Designing a minibinder against an archaeal metal-dependent transcriptional regulator

A tyrosine near the end of a helix is the most distinctive residue of this site on the target, a metal-dependent transcriptional regulator from Archaea. Charged side chains surround it, and just beyond it a glycine leads into a loop with exposed backbone.

Target sequence: MELKRREEDYLEAIYEISKRKGKARTTDLAEYLGIKPASVTEMLQKLAAKGLLEYHRYSGVVLSKKGEEVALSVRERHDTIRELLKYLQVPPDIAQRDACIMEHNLSPITIIQLKKFINFIKNCPKNAPIWLEHFKKYSETGEFDCSEECEEKI

Starting binder, 66 residues: SSEAARIDALLTEQLRLLIEANSELVEAAGEDEDDWDDETRSRFSYYRSQSRYVWREKRDRRAAAQ

Structure prediction before any mutation:
Amino acid sequence: MELKRREEDYLEAIYEISKRKGKARTTDLAEYLGIKPASVTEMLQKLAAKGLLEYHRYSGVVLSKKGEEVALSVRERHDTIRELLKYLQVPPDIAQRDACIMEHNLSPITIIQLKKFINFIKNCPKNAPIWLEHFKKYSETGEFDCSEECEEKI
Amino acid sequence: SSEAARIDALLTEQLRLLIEANSELVEAAGEDEDDWDDETRSRFSYYRSQSRYVWREKRDRRAAAQ
Repeated sequence: MELKRREEDYLEAIYEISKRKGKARTTDLAEYLGIKPASVTEMLQKLAAKGLLEYHRYSGVVLSKKGEEVALSVRERHDTIRELLKYLQVPPDIAQRDACIMEHNLSPITIIQLKKFINFIKNCPKNAPIWLEHFKKYSETGEFDCSEECEEKI
Repeated sequence: SSEAARIDALLTEQLRLLIEANSELVEAAGEDEDDWDDETRSRFSYYRSQSRYVWREKRDRRAAAQ
């Protein structure tokens, strides 16, 4: 099943709101997604017809198993990019905003490579953050501080 | 408290304004995202991310006030 990005965003929003509040209601979705309630209702009916969620008057919106899988995939993409921006010394609020923009505009192969790069940095043996510390100093001062310490910390 | 209620009202109004801005963008660009240019996609993503941020801030402040 191929979904449009806006459809994926709804599924991720339902997941996140449900996690934080226990229930995802139409008004929560409208505010979270920044859209009018009438538009939310229309999209929910569309997604329900695709078997990705159930829309209940008293229970609110409940994701199907397939809907939850999509939501988790979207969340992982956003988190990967946001984590990269954190390592680049981007402030958290800007990183959150820019990660969303990048995720919606970058090709899948770029996202895959960014994920591999982040995993490499996090899981590199004992000296993993050394060159990131040097980048932080370079970022702050414009100067390199690549002393003998990098070689001694192996 | 009255300060907590005032901040909550400001965040609620901000969410309303974000809904307005994003709705105007979508209405102008159309509902078919395949037809959007890159600028429209970036602006949509920007408004979406701001709405998420403000919603979480409002939620977190209500939790802290309890």

All structures and effects on binding described here come from computational prediction, so they are plausible estimates and not measurements.

The binder meets the site with two helices and the loop between them. From helix 2, R52, W55 and R56 gather around the tyrosine, target Y32. Helix 1 lies along target E31 and G34 to K36, while the binder's acidic loop faces target K4 and R6. Each variant is made from the best design so far, called the parent, and is compared with it.

1. R48→T with S51→A, both in helix 2, makes predicted binding weaker. Binder R48 forms a salt bridge with target D9, rests against target L33 and hydrogen bonds to the L33 backbone. Threonine keeps both L33 contacts but gives up the salt bridge. Position 51 only grazes target E31 to G34, with or without its hydroxyl. This pair alone cannot show which mutation is responsible, and the starting design remains the parent.

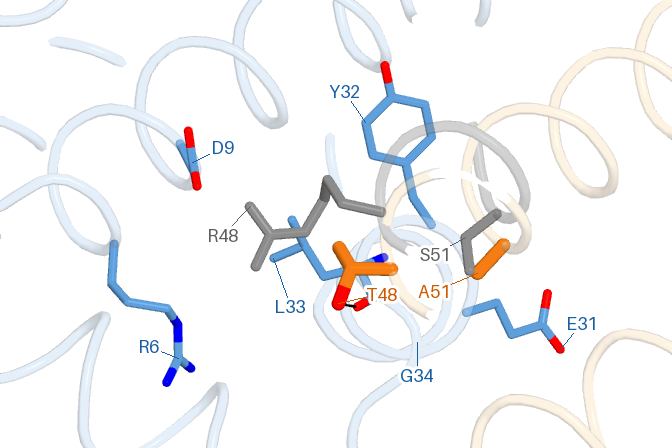
R48→T and S51→A near target D9 and E31 to G34, with old side chains in gray, new ones in orange and target residues in blue. Throughout, dashed lines are the polar contacts of just the one model drawn; a bond that most other predictions lack is treated as absent in the text.

2. With D38→Q and S42→L in helix 2, the modelled interface improves. Neither aspartate nor glutamine at 38 has a lasting contact with the target. Serine at 42 brushes target I101 and N105, and leucine brushes only N105, so the contacts do not explain the gain. Both new residues generally favor a helix more than those they replace, which may steady this part of the binder. Both mutations are carried forward.

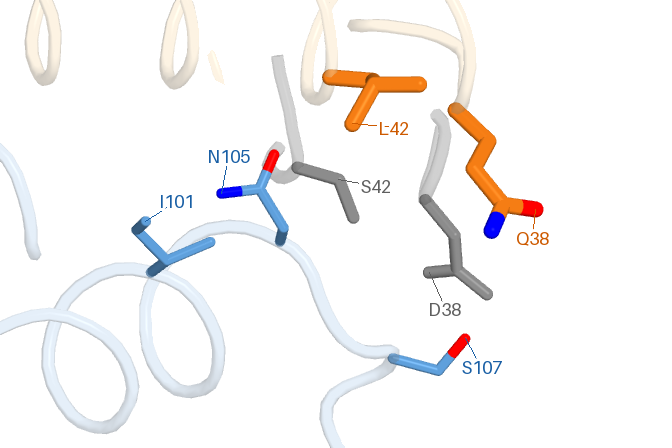
S42→L and D38→Q, shown with target I101, N105 and S107.

3. The variant carrying I19→L and S23→Y in helix 1 is predicted to bind far more weakly. In the parent, I19 nestles against target E31, G34, I35 and K36, and S23 also touches K36. The variant cannot be placed reliably, so its contacts are unknown. Leucine shifts the branch point of a closely fitted side chain, and tyrosine puts a large ring where a serine meets the target loop. Either could spoil the fit, and neither is kept.

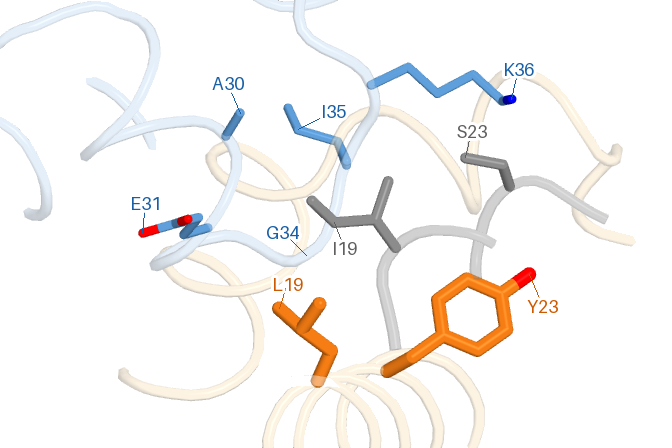
I19→L and S23→Y laid onto the parent's pose, beside target E31, G34, I35 and K36.

4. Combining I19→Y in helix 1 with S45→T in helix 2 leaves predicted binding much weaker. The parent's I19 covers target E31 and the adjoining loop, while its S45 hydrogen bonds to target N105. No dependable arrangement emerges for the variant. A rigid ring may be too bulky at 19, although threonine's extra methyl group could also disturb the hydrogen bond. The parent stands.

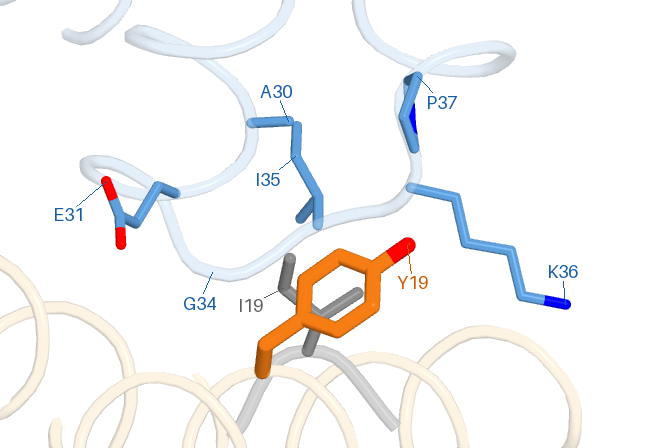
I19→Y with target A30, E31 and G34 to P37.

5. When N22→I in helix 1 accompanies E31→F in the binder's loop, the modelled interface deteriorates sharply. Binder N22 hydrogen bonds to the backbone of target G34, and in this parent binder E31 forms a salt bridge with target R6. The variant's position on the target is uncertain, but neither hydrophobic side chain could supply those polar bonds. Either loss might account for the result, and both mutations are dropped.

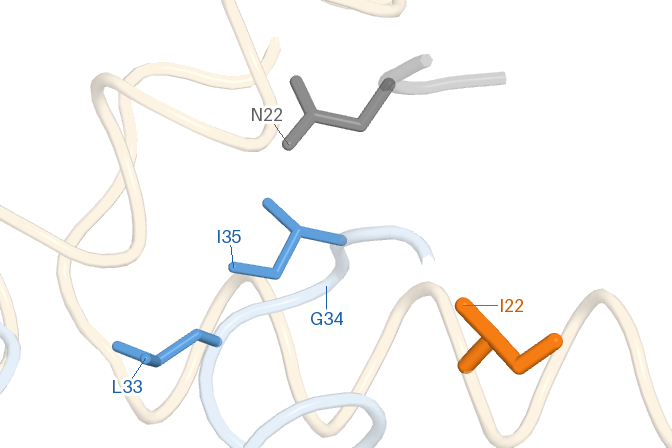
N22→I superimposed on the parent's pose, next to target L33, G34 and I35.

6. E31→Q in the binder's loop and S51→L in helix 2 together give far weaker predicted binding. Glutamine trades the salt bridge with target R6 for hydrogen bonds to the same residue. Leucine presses on target G34, which serine only skims. Around it the contacts shift: binder I19 leaves target I35 and K36, and binder R48 loses its bond to the target L33 backbone, though new polar contacts appear elsewhere. Leucine may be wedging the surfaces out of register, but the lost charge could also matter. The parent is unchanged.

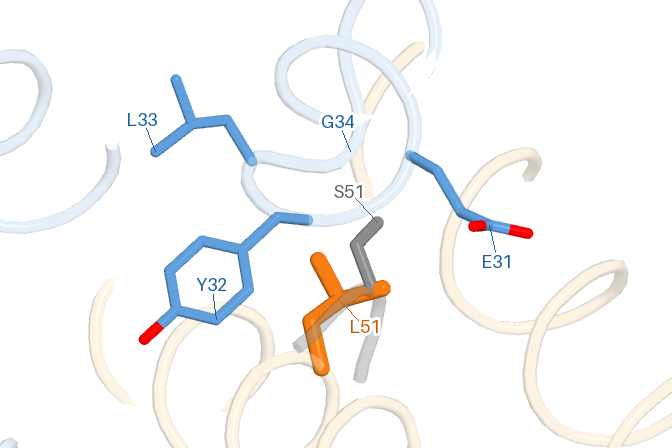
S51→L facing target E31, Y32, L33 and G34.

7. With R52→N and W55→I in helix 2, the binder is predicted to bind much more weakly. The parent's R52 lies against target Y32 and hydrogen bonds to it, and W55 spreads across target I17, R20, K21, D28, E31 and Y32. The variant has no well-defined placement. Its smaller side chains probably cannot cover the surface around the tyrosine as arginine and the broad indole ring do. Neither mutation is retained.

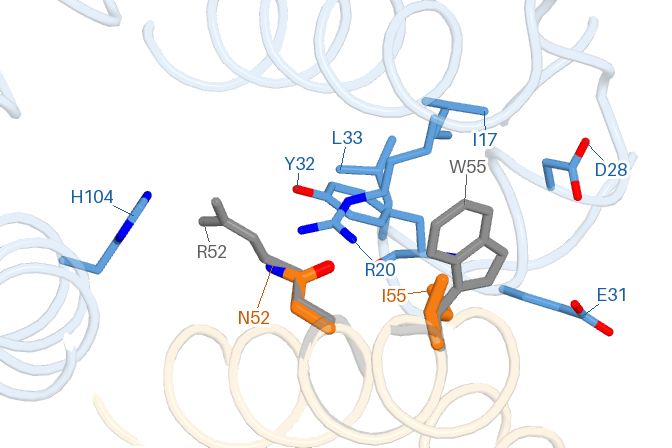
R52→N and W55→I laid onto the parent's pose, among target I17, R20, D28, E31 and Y32.

8. R48→T on its own, in helix 2, makes predicted binding stronger. The salt bridge from this position to target D9 disappears, but threonine still touches target L33 and bonds to its backbone. Binder F44 now reaches target I35, and binder R56 settles against target Y32, so the shorter side chain may let the helix seat more closely. This points to S51→A as the likely liability in variant 1, although the two variants have different parents. T48 is carried forward.

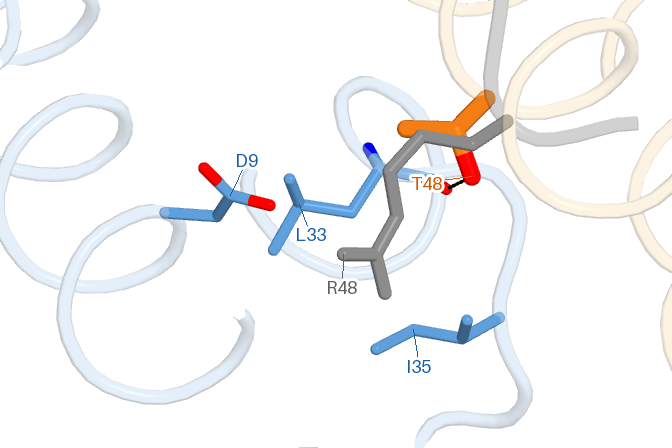
R48→T with target D9, L33 and I35.

9. Pairing S23→Y in helix 1 with R59→E in helix 2 causes the modelled interface to deteriorate greatly. In the parent, S23 touches target K36, and R59 lies along target R20 and K21. No trustworthy contacts can be read from the variant. Tyrosine at 23 is shared with variant 3, which suggests that the ring is poorly accommodated, but this pair cannot separate its effect from that of the charge reversal. The parent stays.

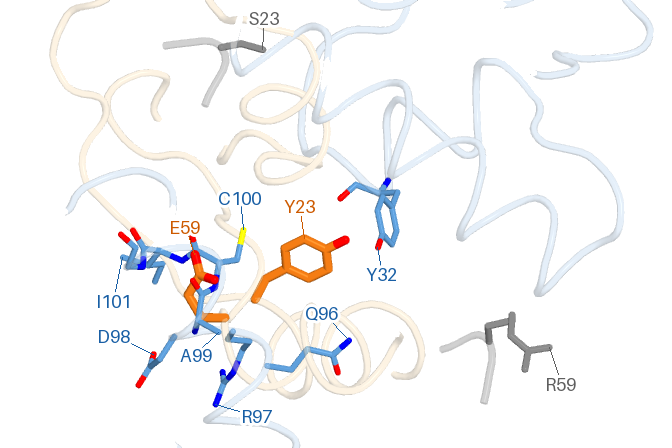
R59→E and S23→Y superimposed on the parent's pose, with target Y32 and Q96 to M102 drawn.

10. For L15→Y with N22→T, both in helix 1, predicted binding is far weaker. Binder L15 leans on target E31, and N22 bonds to the backbone of target G34. The variant finds no convincing position. Threonine can form hydrogen bonds but may be too short to make this one, and tyrosine may crowd target E31. Together with variant 5, this hints that asparagine matters at 22, without isolating it. Both mutations are set aside.

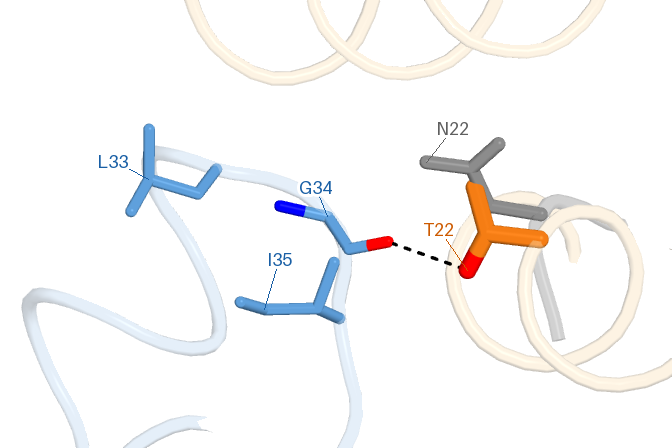
N22→T beside target L33, G34 and I35.

11. A binder with R52→L and W55→E in helix 2 is predicted to bind far more weakly. In the current parent, R52 forms salt bridges with target D9 and E12 and touches target Y32 and C100, while W55 covers the patch around target I17 and Y32. The variant's placement is unresolved. Leucine cannot pair with the acids, and glutamate puts a charge in place of a large aromatic surface. As in variant 7, the two positions appear important, though their separate shares are unknown. The parent is kept.

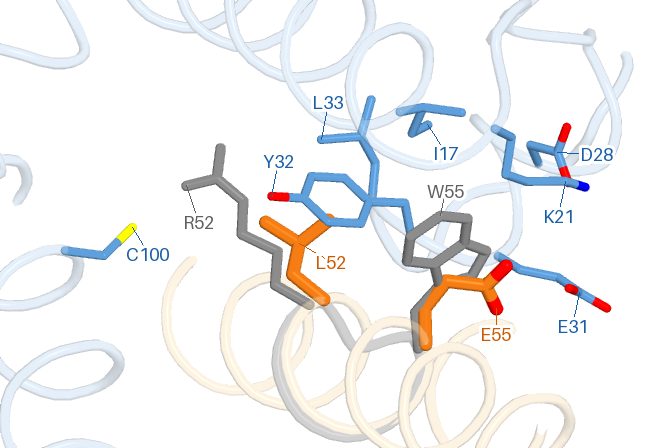
R52→L and W55→E laid onto the parent's pose, near target I17, K21, E31, Y32 and C100.

12. I19→M in helix 1 and Y53→M in helix 2 leave predicted binding about the same. M19 keeps isoleucine's contacts with target E31, G34 and K36 and adds A30 and I35. M53 stays on target D93 but loses R97. Other contacts are traded too: binder R59 gains a salt bridge with target E16, while binder R52 loses one with target E12. Flexible methionine seems to be tolerated at 19, but the pair offers no net benefit and is not adopted.

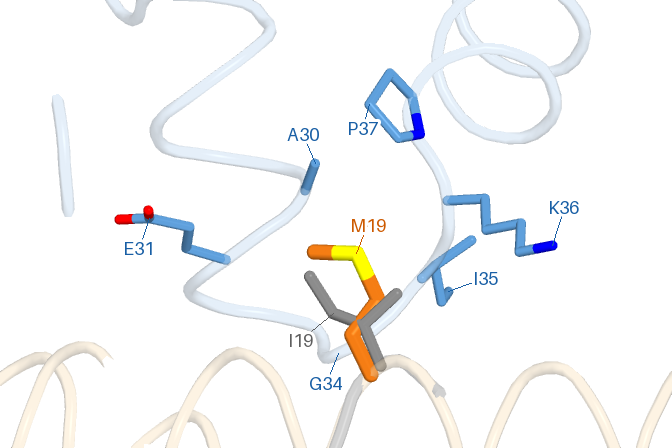
I19→M with target A30, E31 and G34 to P37.

13. With K58→R and R59→E in helix 2, the binder is predicted to bind more tightly. K58 has no consistent partner, whereas R58 forms a salt bridge with target E31. R59 lies against two like charges, target R20 and K21, whereas E59 forms a salt bridge with K21, although it comes near target D28. Better charge matching probably explains the gain, which belongs to the pair. Since E59 is acceptable here, S23→Y becomes the likelier problem in variant 9. R58 and E59 both join the parent.

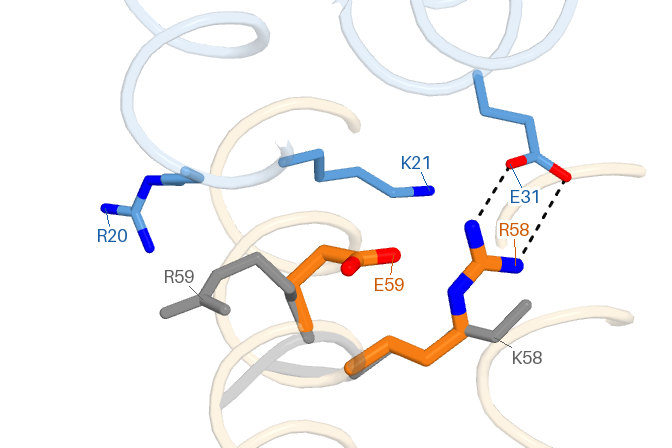
K58→R and R59→E opposite target R20, K21 and E31.

14. After Y46→V and D60→I in helix 2, the modelled interface is about as good as before. Valine sits against target I101, which tyrosine hardly reaches. Isoleucine gives up the salt bridge between binder D60 and target R20, and binder R52 loses its bridge to target D9. The added hydrophobic contact may offset these losses, or both positions may matter little. The parent does not change.

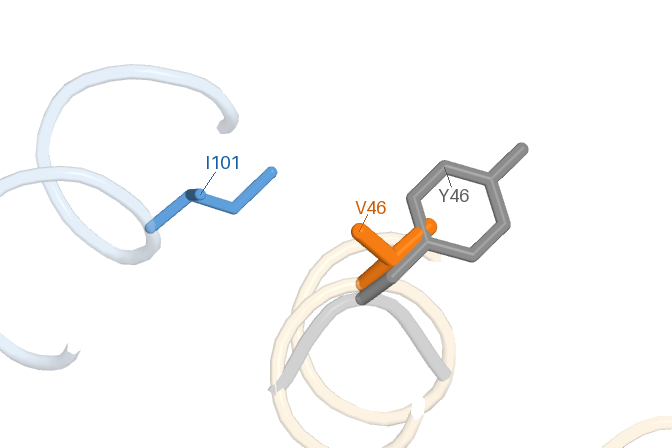
Y46→V next to target I101.

15. R58→N with E59→R in helix 2 makes predicted binding much weaker. The short, neutral asparagine loses the salt bridge to target E31. Arginine at 59 bonds to the backbone of target R20, but replaces the salt bridge to target K21 with a meeting of like charges. The result supports the charge-matching reading of variant 13, and the parent keeps R58 and E59.

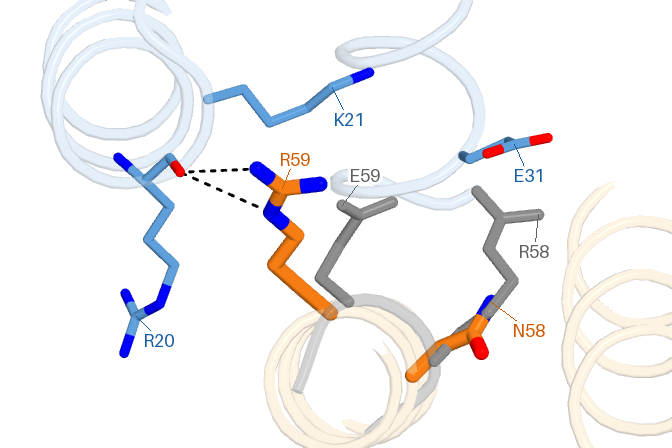
R58→N and E59→R with target R20, K21 and E31.

16. The single mutation D34→Y, in the binder's loop, leaves predicted binding essentially unchanged. Aspartate forms a salt bridge with target K4, and tyrosine makes no lasting contact. That bridge therefore seems to contribute little, perhaps because it links two loops where water competes for the charges. The mutation is not kept.

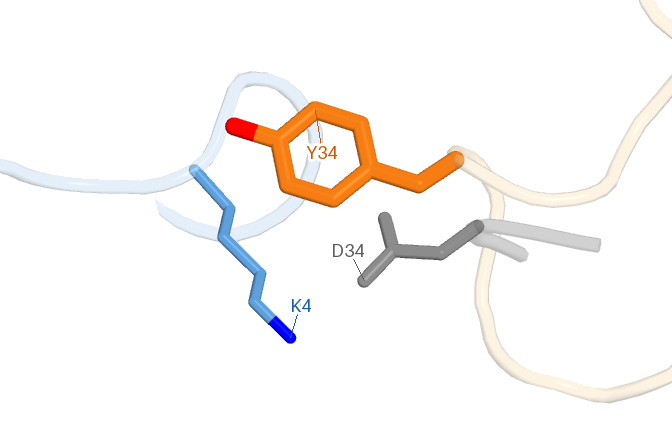
D34→Y shown with target K4.

The best design overall is variant 13, which carries D38→Q, S42→L, R48→T, K58→R and R59→E. Its interface is modelled with confidence, and it is predicted to bind far more tightly than the starting design.

Final sequence: SSEAARIDALLTEQLRLLIEANSELVEAAGEDEDDWDQETRLRFSYYTSQSRYVWREREDRRAAAQ

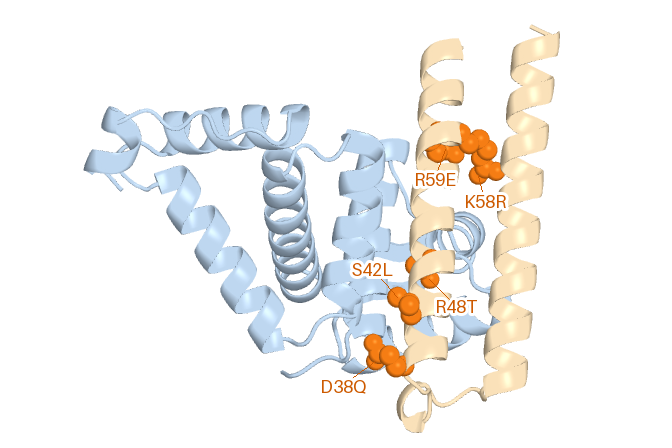
The whole final complex, with the target in pale blue, the binder in pale orange and the side chains that differ from the start as orange spheres.

The predictions favor a binder that encloses target Y32 with helix 2. That means a broad aromatic side chain, tryptophan, at 55, an arginine at 52 that also reaches target D9 and E12, and a hydrogen bond from R56. Farther along, they favor arginine at 58 with glutamate at 59, opposite target E31 and K21. Where the helix passes target L33 and G34, small polar residues fare best, threonine at 48 and serine at 51. Glutamine at 38 and leucine at 42 help as a pair, with little direct contact.

On helix 1, the favored designs have an aliphatic or flexible hydrophobic residue at 19 (isoleucine or methionine), leucine at 15, and asparagine at 22 to bond to the target G34 backbone. The salt bridge from binder position 34 appears dispensable. The evidence on what to avoid comes from paired mutations, but the predictions argue against tyrosine at 15, 19 or 23, leucine at 51, replacing N22 or the R52 and W55 pair, and undoing the charge match at 58 and 59.